# Redesigning a minibinder against a Streptomyces DUF222 domain-containing protein

Target, a Streptomyces DUF222 domain-containing protein (possibly a single domain of it): MTQLGPLADIDRMITTAWERPMAELEATAAQRPVEDALLRSVMRARQALIHADTTARAHQDRLHALTSPGVIASFDLDRITTSANALRVATAEADMAMRAITYLVDSRELADQAGRVSPGRVQAAVARSVPESMRGVEANHDSAALPPPASPHPSPEPPRR

Starting minibinder, 63 residues: MSEKEKYLEELKEQLVRLEEFQGVLDEYEEATGNGNSDLIKSLRAAVEAVRKEVLEEIEALKA

A model of the two together, with the target as the first chain:
């Protein structure tokens, strides 16, 4: 993990948002992908990032080898060009994957913070957990917020302001 | 700022970020030609789902 820590930073972001270790998140996304569609999308993007990073390193190493001799043969110029383009494409994919993960994680955190919902819990229990077990509080805040009834307050509409 | 107003601002910010991310996908497709990969299709579907939820929530706050 050598470049500027993108996978490590990404993994920290993901595990912080879902509050679970990466191995558990990987298992969940593989075994029950319908349960948390956002996690599934994040983990697909993470896999694309890992693949792109591996591809980029391979072509970087190949470019190093192709350019190490003191005289570069004309025949090797095509190989250099091919690997440079492959490196460029892999780098673009890694950048896109990192931005996707960041966007998706940020989207989850905003929804969680505002509605106390966890999309990651596709369980979306949220969607409907108004239980009696939690006496409603019409929260619109963190703690206990639970939207009742059918969401009583119907969802997001605490007109009480 | 009231809680409702704060939530509305967060939703609007999320729309801005969503549009920025749509631009990232567009740039990637233009630069690489890889717009039809399963990953890109999945990401565009996720973006549309988020957009729909956010717009519905904004409308609900107006009602």
């Amino acid at each position: 993990m050598t470049q500027l820590g993108p996978l490590a930073d990404i993994d920290r972001m993901i595990t912080t948002a879902w509050e679970r270790p990466m191995a558990e998140l990987e298992a969940t996304a593989a075994q029950r992908p319908v349960e948390d569609a956002l996690l599934r999308s994040v983990m697909r993007a993470r896999q694309a990032l890992i693949h792109a990073d591996t591809t980029a390193r391979a072509h970087q190493d190949r470019l190093h080898a192709l350019t190490s001799p003191g005289v570069i043969a004309s025949f090797d110029l095509d190989r250099i060009t091919t690997s440079a383009n492959a490196l460029r494409v892999a780098t673009a994919e890694a950048d896109m994957a990192m931005r996707a993960i960041t966007y998706l994680v940020d989207s989850r955190e905003l929804a969680d913070q505002a509605g106390r919902v966890s999309p990651g819990r596709v369980q979306a229990a949220v969607a409907r957990s108004v239980p009696e077990s939690m006496r409603g509080v019409e929260a619109n805040h963190d703690s206990a917020a639970l939207p009742p009834p059918a969401s009583p307050h119907p969802s997001p509409e605490p007109p009480r302001r | 700022m009231s809680e409702k107003e704060k939530y509305l601002e967060e939703l609007k910010e999320q729309l801005v970020r969503l549009e920025e991310f749509q631009g990232v996908l567009d740039e990637y497709e233009e630069a690489t030609g890889n717009g039809n990969s399963d990953l890109i299709k999945s990401l565009r579907a996720a973006v549309e789902a988020v957009r729909k939820e956010v717009l519905e929530e904004i409308e609900a706050l107006k009602a």

The binder's two helices lay against a helical site, where binder F21, V24, L25, Y28, I40 and L43 covered a largely hydrophobic patch around target M96, A100 and Y103. To one side, binder Q14 hydrogen-bonded to target S107, and binder R17 formed a salt bridge with target D106. To the other, binder L39 and S42 met target R44.

All structures, and all gains or losses in binding, were computed rather than measured. Each candidate carried one or more swaps in the binder and was compared with the reference, the best design up to that point.

1. A60->S changed a helix 2 residue that had no lasting contact with the target. The swap was predicted to leave the binder less able to bind, and was dropped. Serine made no lasting contact either, though the binder shifted on the target. The contacts did not explain the loss.

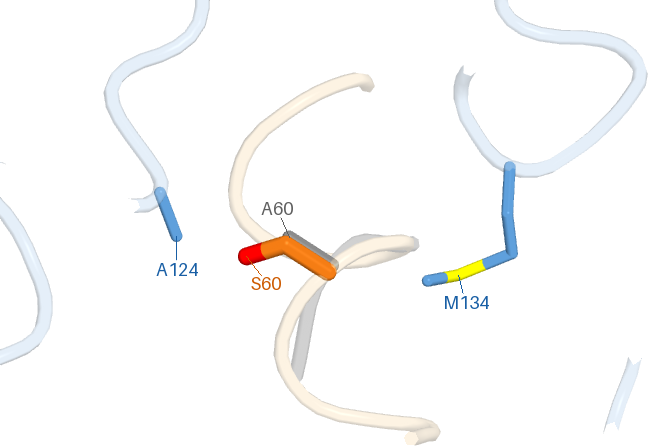
A60->S near target A124 and M134, with the old binder overlaid on the new pose, the old side chain gray, the new one orange and target residues blue. Each close-up shows one of several predicted models, with close polar atoms joined by dashes; only those that persist from model to model count as bonds in the text.

2. V24->Y and V50->F enlarged two valines: V24 rested on target M96 and R99, while V50 grazed target Y103 and S107. With both swaps, predicted binding fell sharply, and the reference stood. The binder could not be placed reliably. Aromatic rings may have crowded the interface, but either swap could have been responsible.

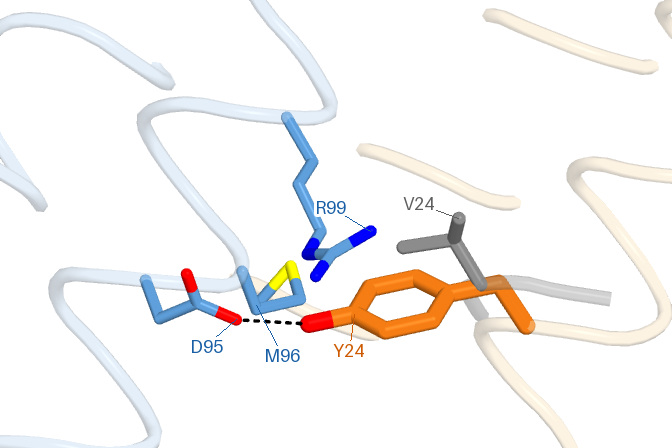
V24->Y beside target D95, M96 and R99.

3. L25->G and Y28->L shrank two helix 1 residues that touched target M96, with Y28 also covering target A92 and E93. This candidate was expected to stick far worse than the reference and was discarded. No dependable bound arrangement emerged. Lost hydrophobic surface, or a helix loosened by glycine, could have been the cause.

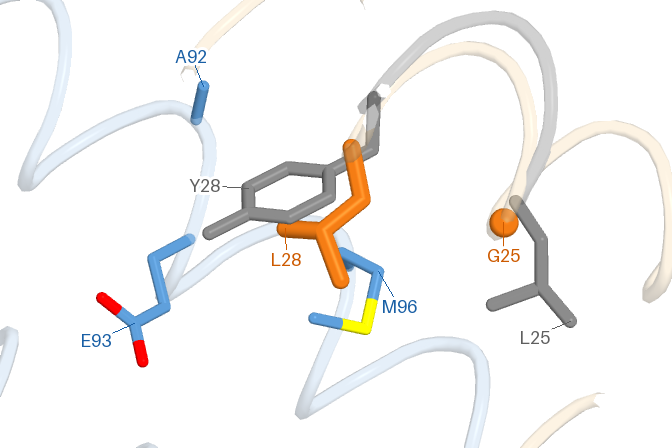
L25->G and Y28->L overlaid on the earlier pose, with target A92, E93 and M96.

4. N34->G removed a side chain in the binder's loop that only brushed target V89. The swap was computed to make binding tighter, and this candidate became the reference. Glycine had no steady partner, but the binder resettled: its N36 gained a hydrogen bond to target E93, and its Q14 packed against target S107. Glycine tolerates unusual backbone angles, which may have eased the turn between the helices.

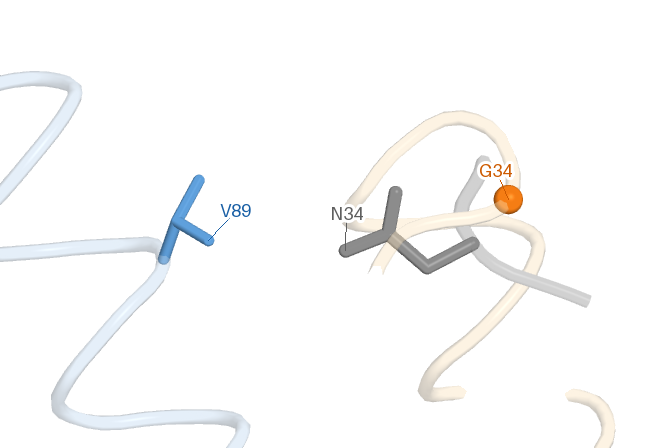
N34->G near target V89.

5. Y7->R replaced a helix 1 ring that lay against target A114. The variant was predicted to be better able to bind and was carried forward. Arginine kept that contact and hydrogen-bonded to the backbone of target L110. The new bond plausibly outweighed its closeness to the like charge of target R116.

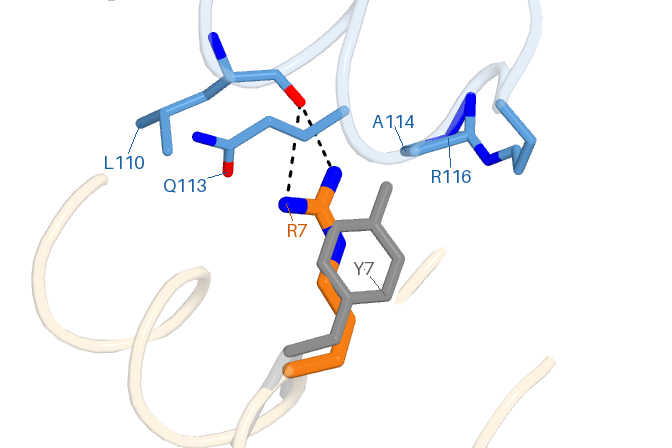
Y7->R with target L110, Q113, A114 and R116.

6. L43->F enlarged a helix 2 residue seated on target M96 and A100. Modelled binding went down steeply, so leucine stayed. Phenylalanine kept both partners and reached target A45, but the binder moved and its N36 lost the hydrogen bond to target E93. The ring was probably too bulky for this spot, despite the added contact.

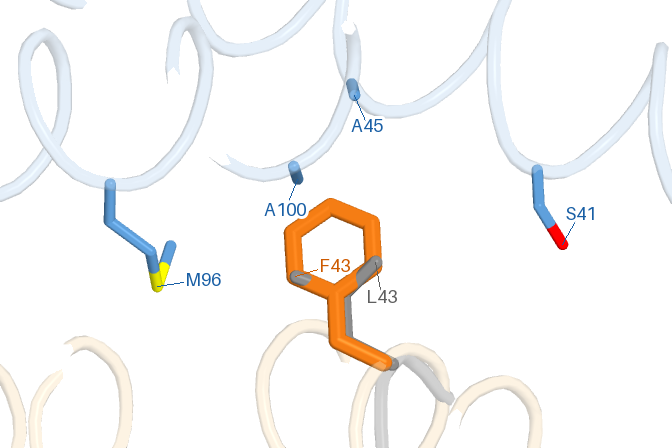
L43->F with target S41, A45, M96 and A100, the old binder overlaid on the new pose.

7. N36->S shortened the loop residue bonded to target E93, and S42->H replaced a helix 2 serine that skimmed target S41 and R44. The binder bearing both was predicted to hold far worse than the reference and was set aside. Its placement was uncertain. Serine may have fallen short of target E93, or histidine may have fitted poorly.

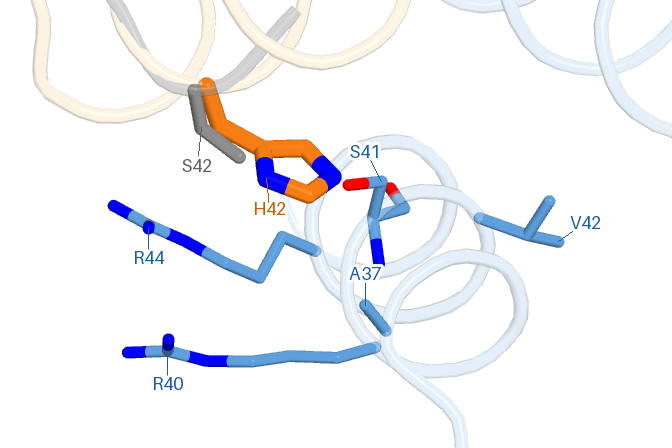
S42->H overlaid on the earlier pose, near target R40, S41 and R44.

8. R7->Y restored tyrosine where arginine had engaged target L110 and A114, while Q14->D replaced a glutamine that bonded to target S107 and leaned on target L110. The pair was expected to make binding much weaker and was not kept. The binder shifted, and neither new residue held a steady contact. Since tyrosine had been tolerated earlier, suspicion fell on the short, charged aspartate, though it was not tested alone.

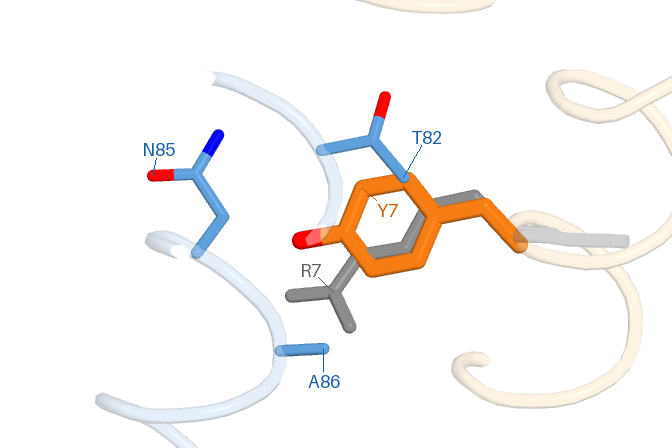
R7->Y with target T82, N85 and A86, the old binder overlaid on the new pose.

9. L25->P and S42->D replaced a leucine on target M96 and the serine beside target S41 and R44. They were predicted to leave the binder far less able to bind, and the reference remained. Proline lost hold of the target, while aspartate formed salt bridges with target R40 and R44. Proline lacks the backbone hydrogen that a helix needs, and damage to helix 1 likely overwhelmed any benefit from charge pairing.

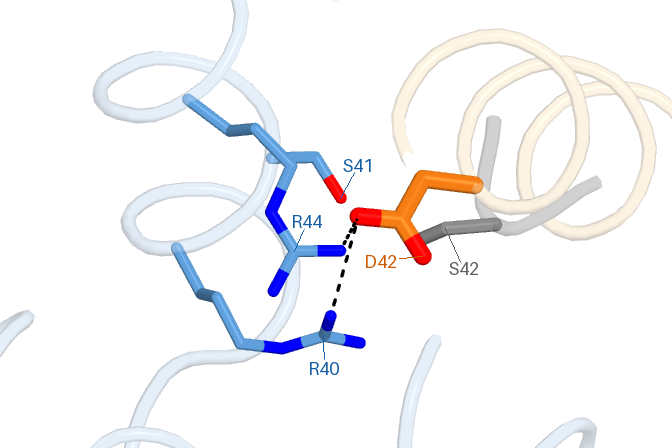
S42->D with target R40, S41 and R44, the old binder overlaid on the new pose.

10. E10->L and S42->E changed two marginal contacts, E10 near target L110 and Q113, and S42 near target S41 and R44. With these swaps computed binding went up, giving a new reference. Leucine settled on target L110, and the new glutamate made salt bridges with target R40 and R44 and a hydrogen bond to target S41. Each suited its neighbors chemically, so either or both may have helped.

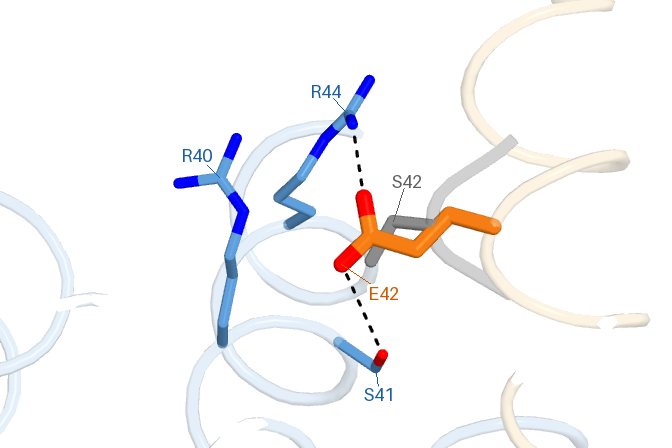
S42->E with target R40, S41 and R44.

11. E57->K reversed the charge of a helix 2 residue that scarcely reached target A114. This candidate was predicted to stick worse than the reference, so glutamate was retained. Lysine hydrogen-bonded to the backbone of target A111, while binder V50 lost its packing on target S107. Added positive charge may have been unwelcome on this arginine-rich target.

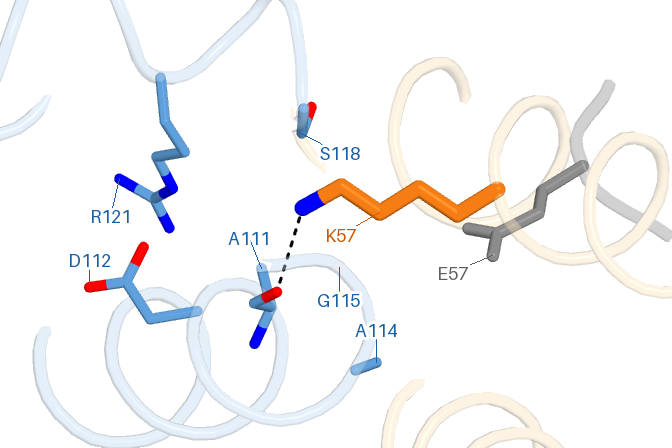
E57->K with target A111, D112, A114 and R121.

12. Y28->V removed the ring covering target A92, E93 and M96, and E42->D shortened the acid paired with target R40 and R44. Together they were expected to weaken binding greatly, and both were dropped. No reliable complex was obtained. Aspartate had reached those arginines in candidate 9, making the lost ring the likelier, though unproven, cause.

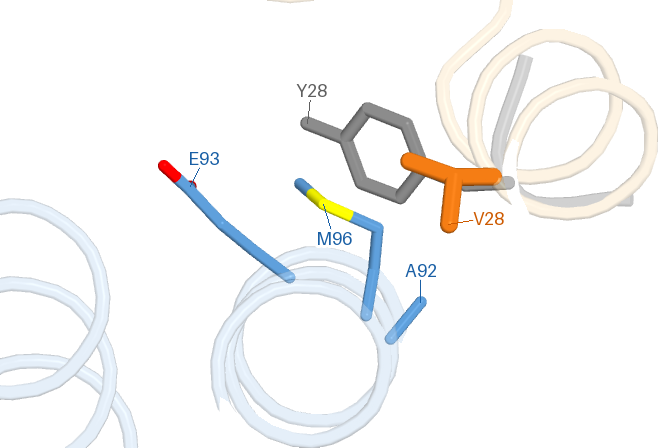
Y28->V overlaid on the earlier pose, with target A92, E93 and M96.

13. Q14->L and Y28->R replaced a glutamine resting on target L110 and the tyrosine over target A92, E93 and M96. The variant was modelled as far less able to bind and was rejected. Its position on the target was unresolved. Arginine may have been a poor substitute for a flat ring, even near the acidic target E93, but losing glutamine could also have mattered.

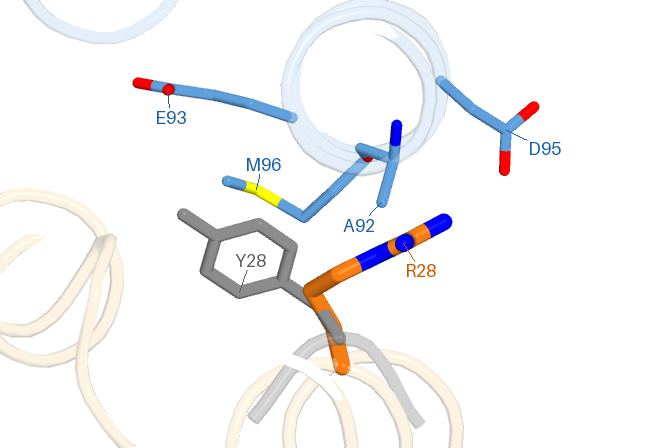
Y28->R overlaid on the earlier pose, with target A92, E93, D95 and M96.

14. E20->M and F21->L altered helix 1 neighbors on target Y103, with F21 also touching target A100 and L104. Predicted binding rose, and both swaps entered the reference. The new side chains kept the same partners, while a shift brought binder E3 and R7 against target V117. Methionine may have suited the target's aromatic ring better than a charge did, or the smaller leucine may have allowed a closer fit.

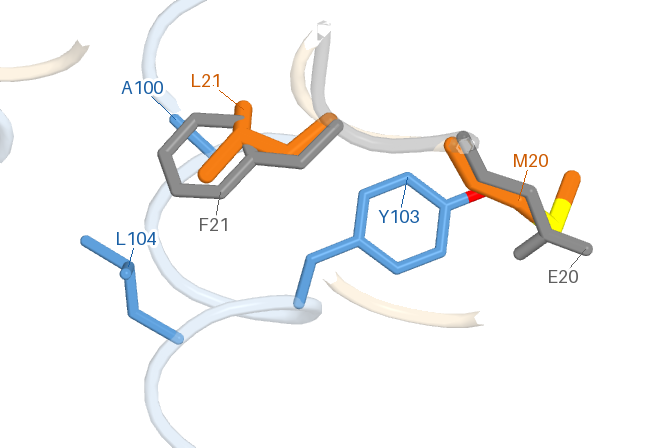
E20->M and F21->L with target A100, Y103 and L104, the old binder overlaid on the new pose.

15. L18->P changed a residue in the middle of helix 1 that lightly touched target S107. The binder bearing it was expected to stick far worse than the reference and was discarded. Proline met target Y103, but the binder shifted, and its E3, R7 and L10 lost contacts with target V117, S118 and Q113, respectively. A distorted helix was the probable reason.

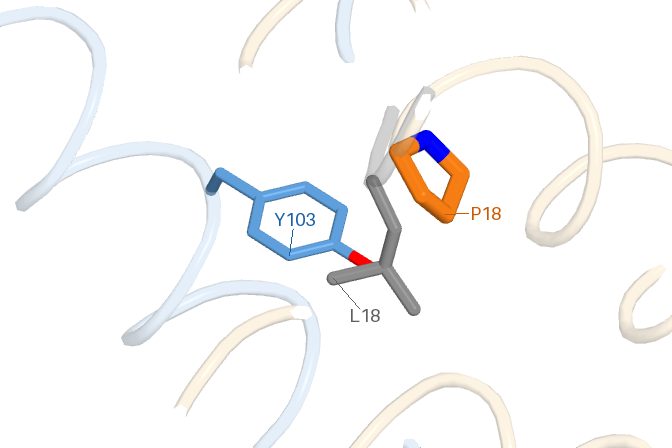
L18->P beside target Y103, the old binder overlaid on the new pose.

16. R51->I and I58->F replaced helix 2 residues with no lasting target contact. Adding them made about no difference to predicted binding, and the reference was kept. The binder moved, but neither new residue engaged the target, which probably explained the small effect.

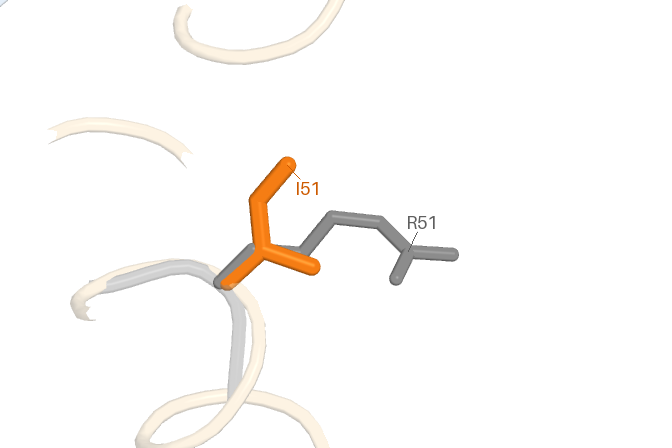
R51->I, with the old binder overlaid on the new pose and no target residue near enough to draw.

The best design was candidate 14, which carried Y7->R, E10->L, E20->M, F21->L, N34->G and S42->E. It was predicted to bind far better than the starting design, through a confidently modelled interface.

Final sequence: MSEKEKRLELLKEQLVRLEMLQGVLDEYEEATGGGNSDLIKELRAAVEAVRKEVLEEIEALKA

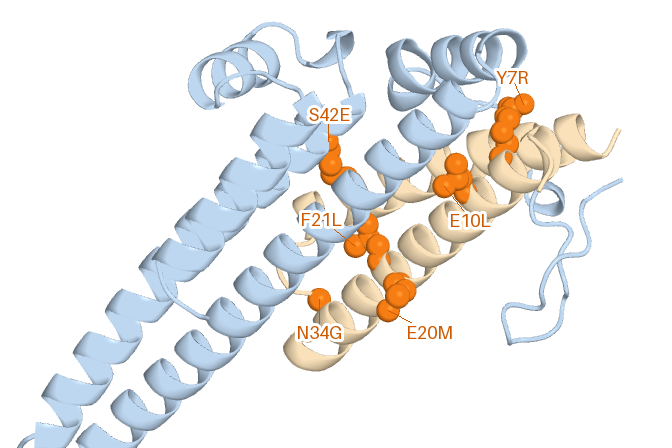
The whole final complex, with the target pale blue, the binder pale orange and side chains that differ from the start as orange spheres.

The predictions favored a hydrophobic center, with binder M20, L21, V24, L25, Y28, I40 and L43 covering the target helix from A92 to L104. Position 43 preferred leucine to phenylalanine. Position 28 appeared to want its tyrosine and position 25 its leucine, although neither was changed alone.

Around that center, they favored matched polar partners: binder E42 for target R40 and R44, binder N36 for target E93, binder Q14 for target S107, and binder R17 for target D106. Arginine at binder position 7 and glycine at loop position 34 each improved predicted binding separately, while leucine at 10 and glutamate at 42 were supported only as a pair. The predictions argued against proline within helix 1, extra bulk or stripped side chains in the center, and lysine at binder position 57.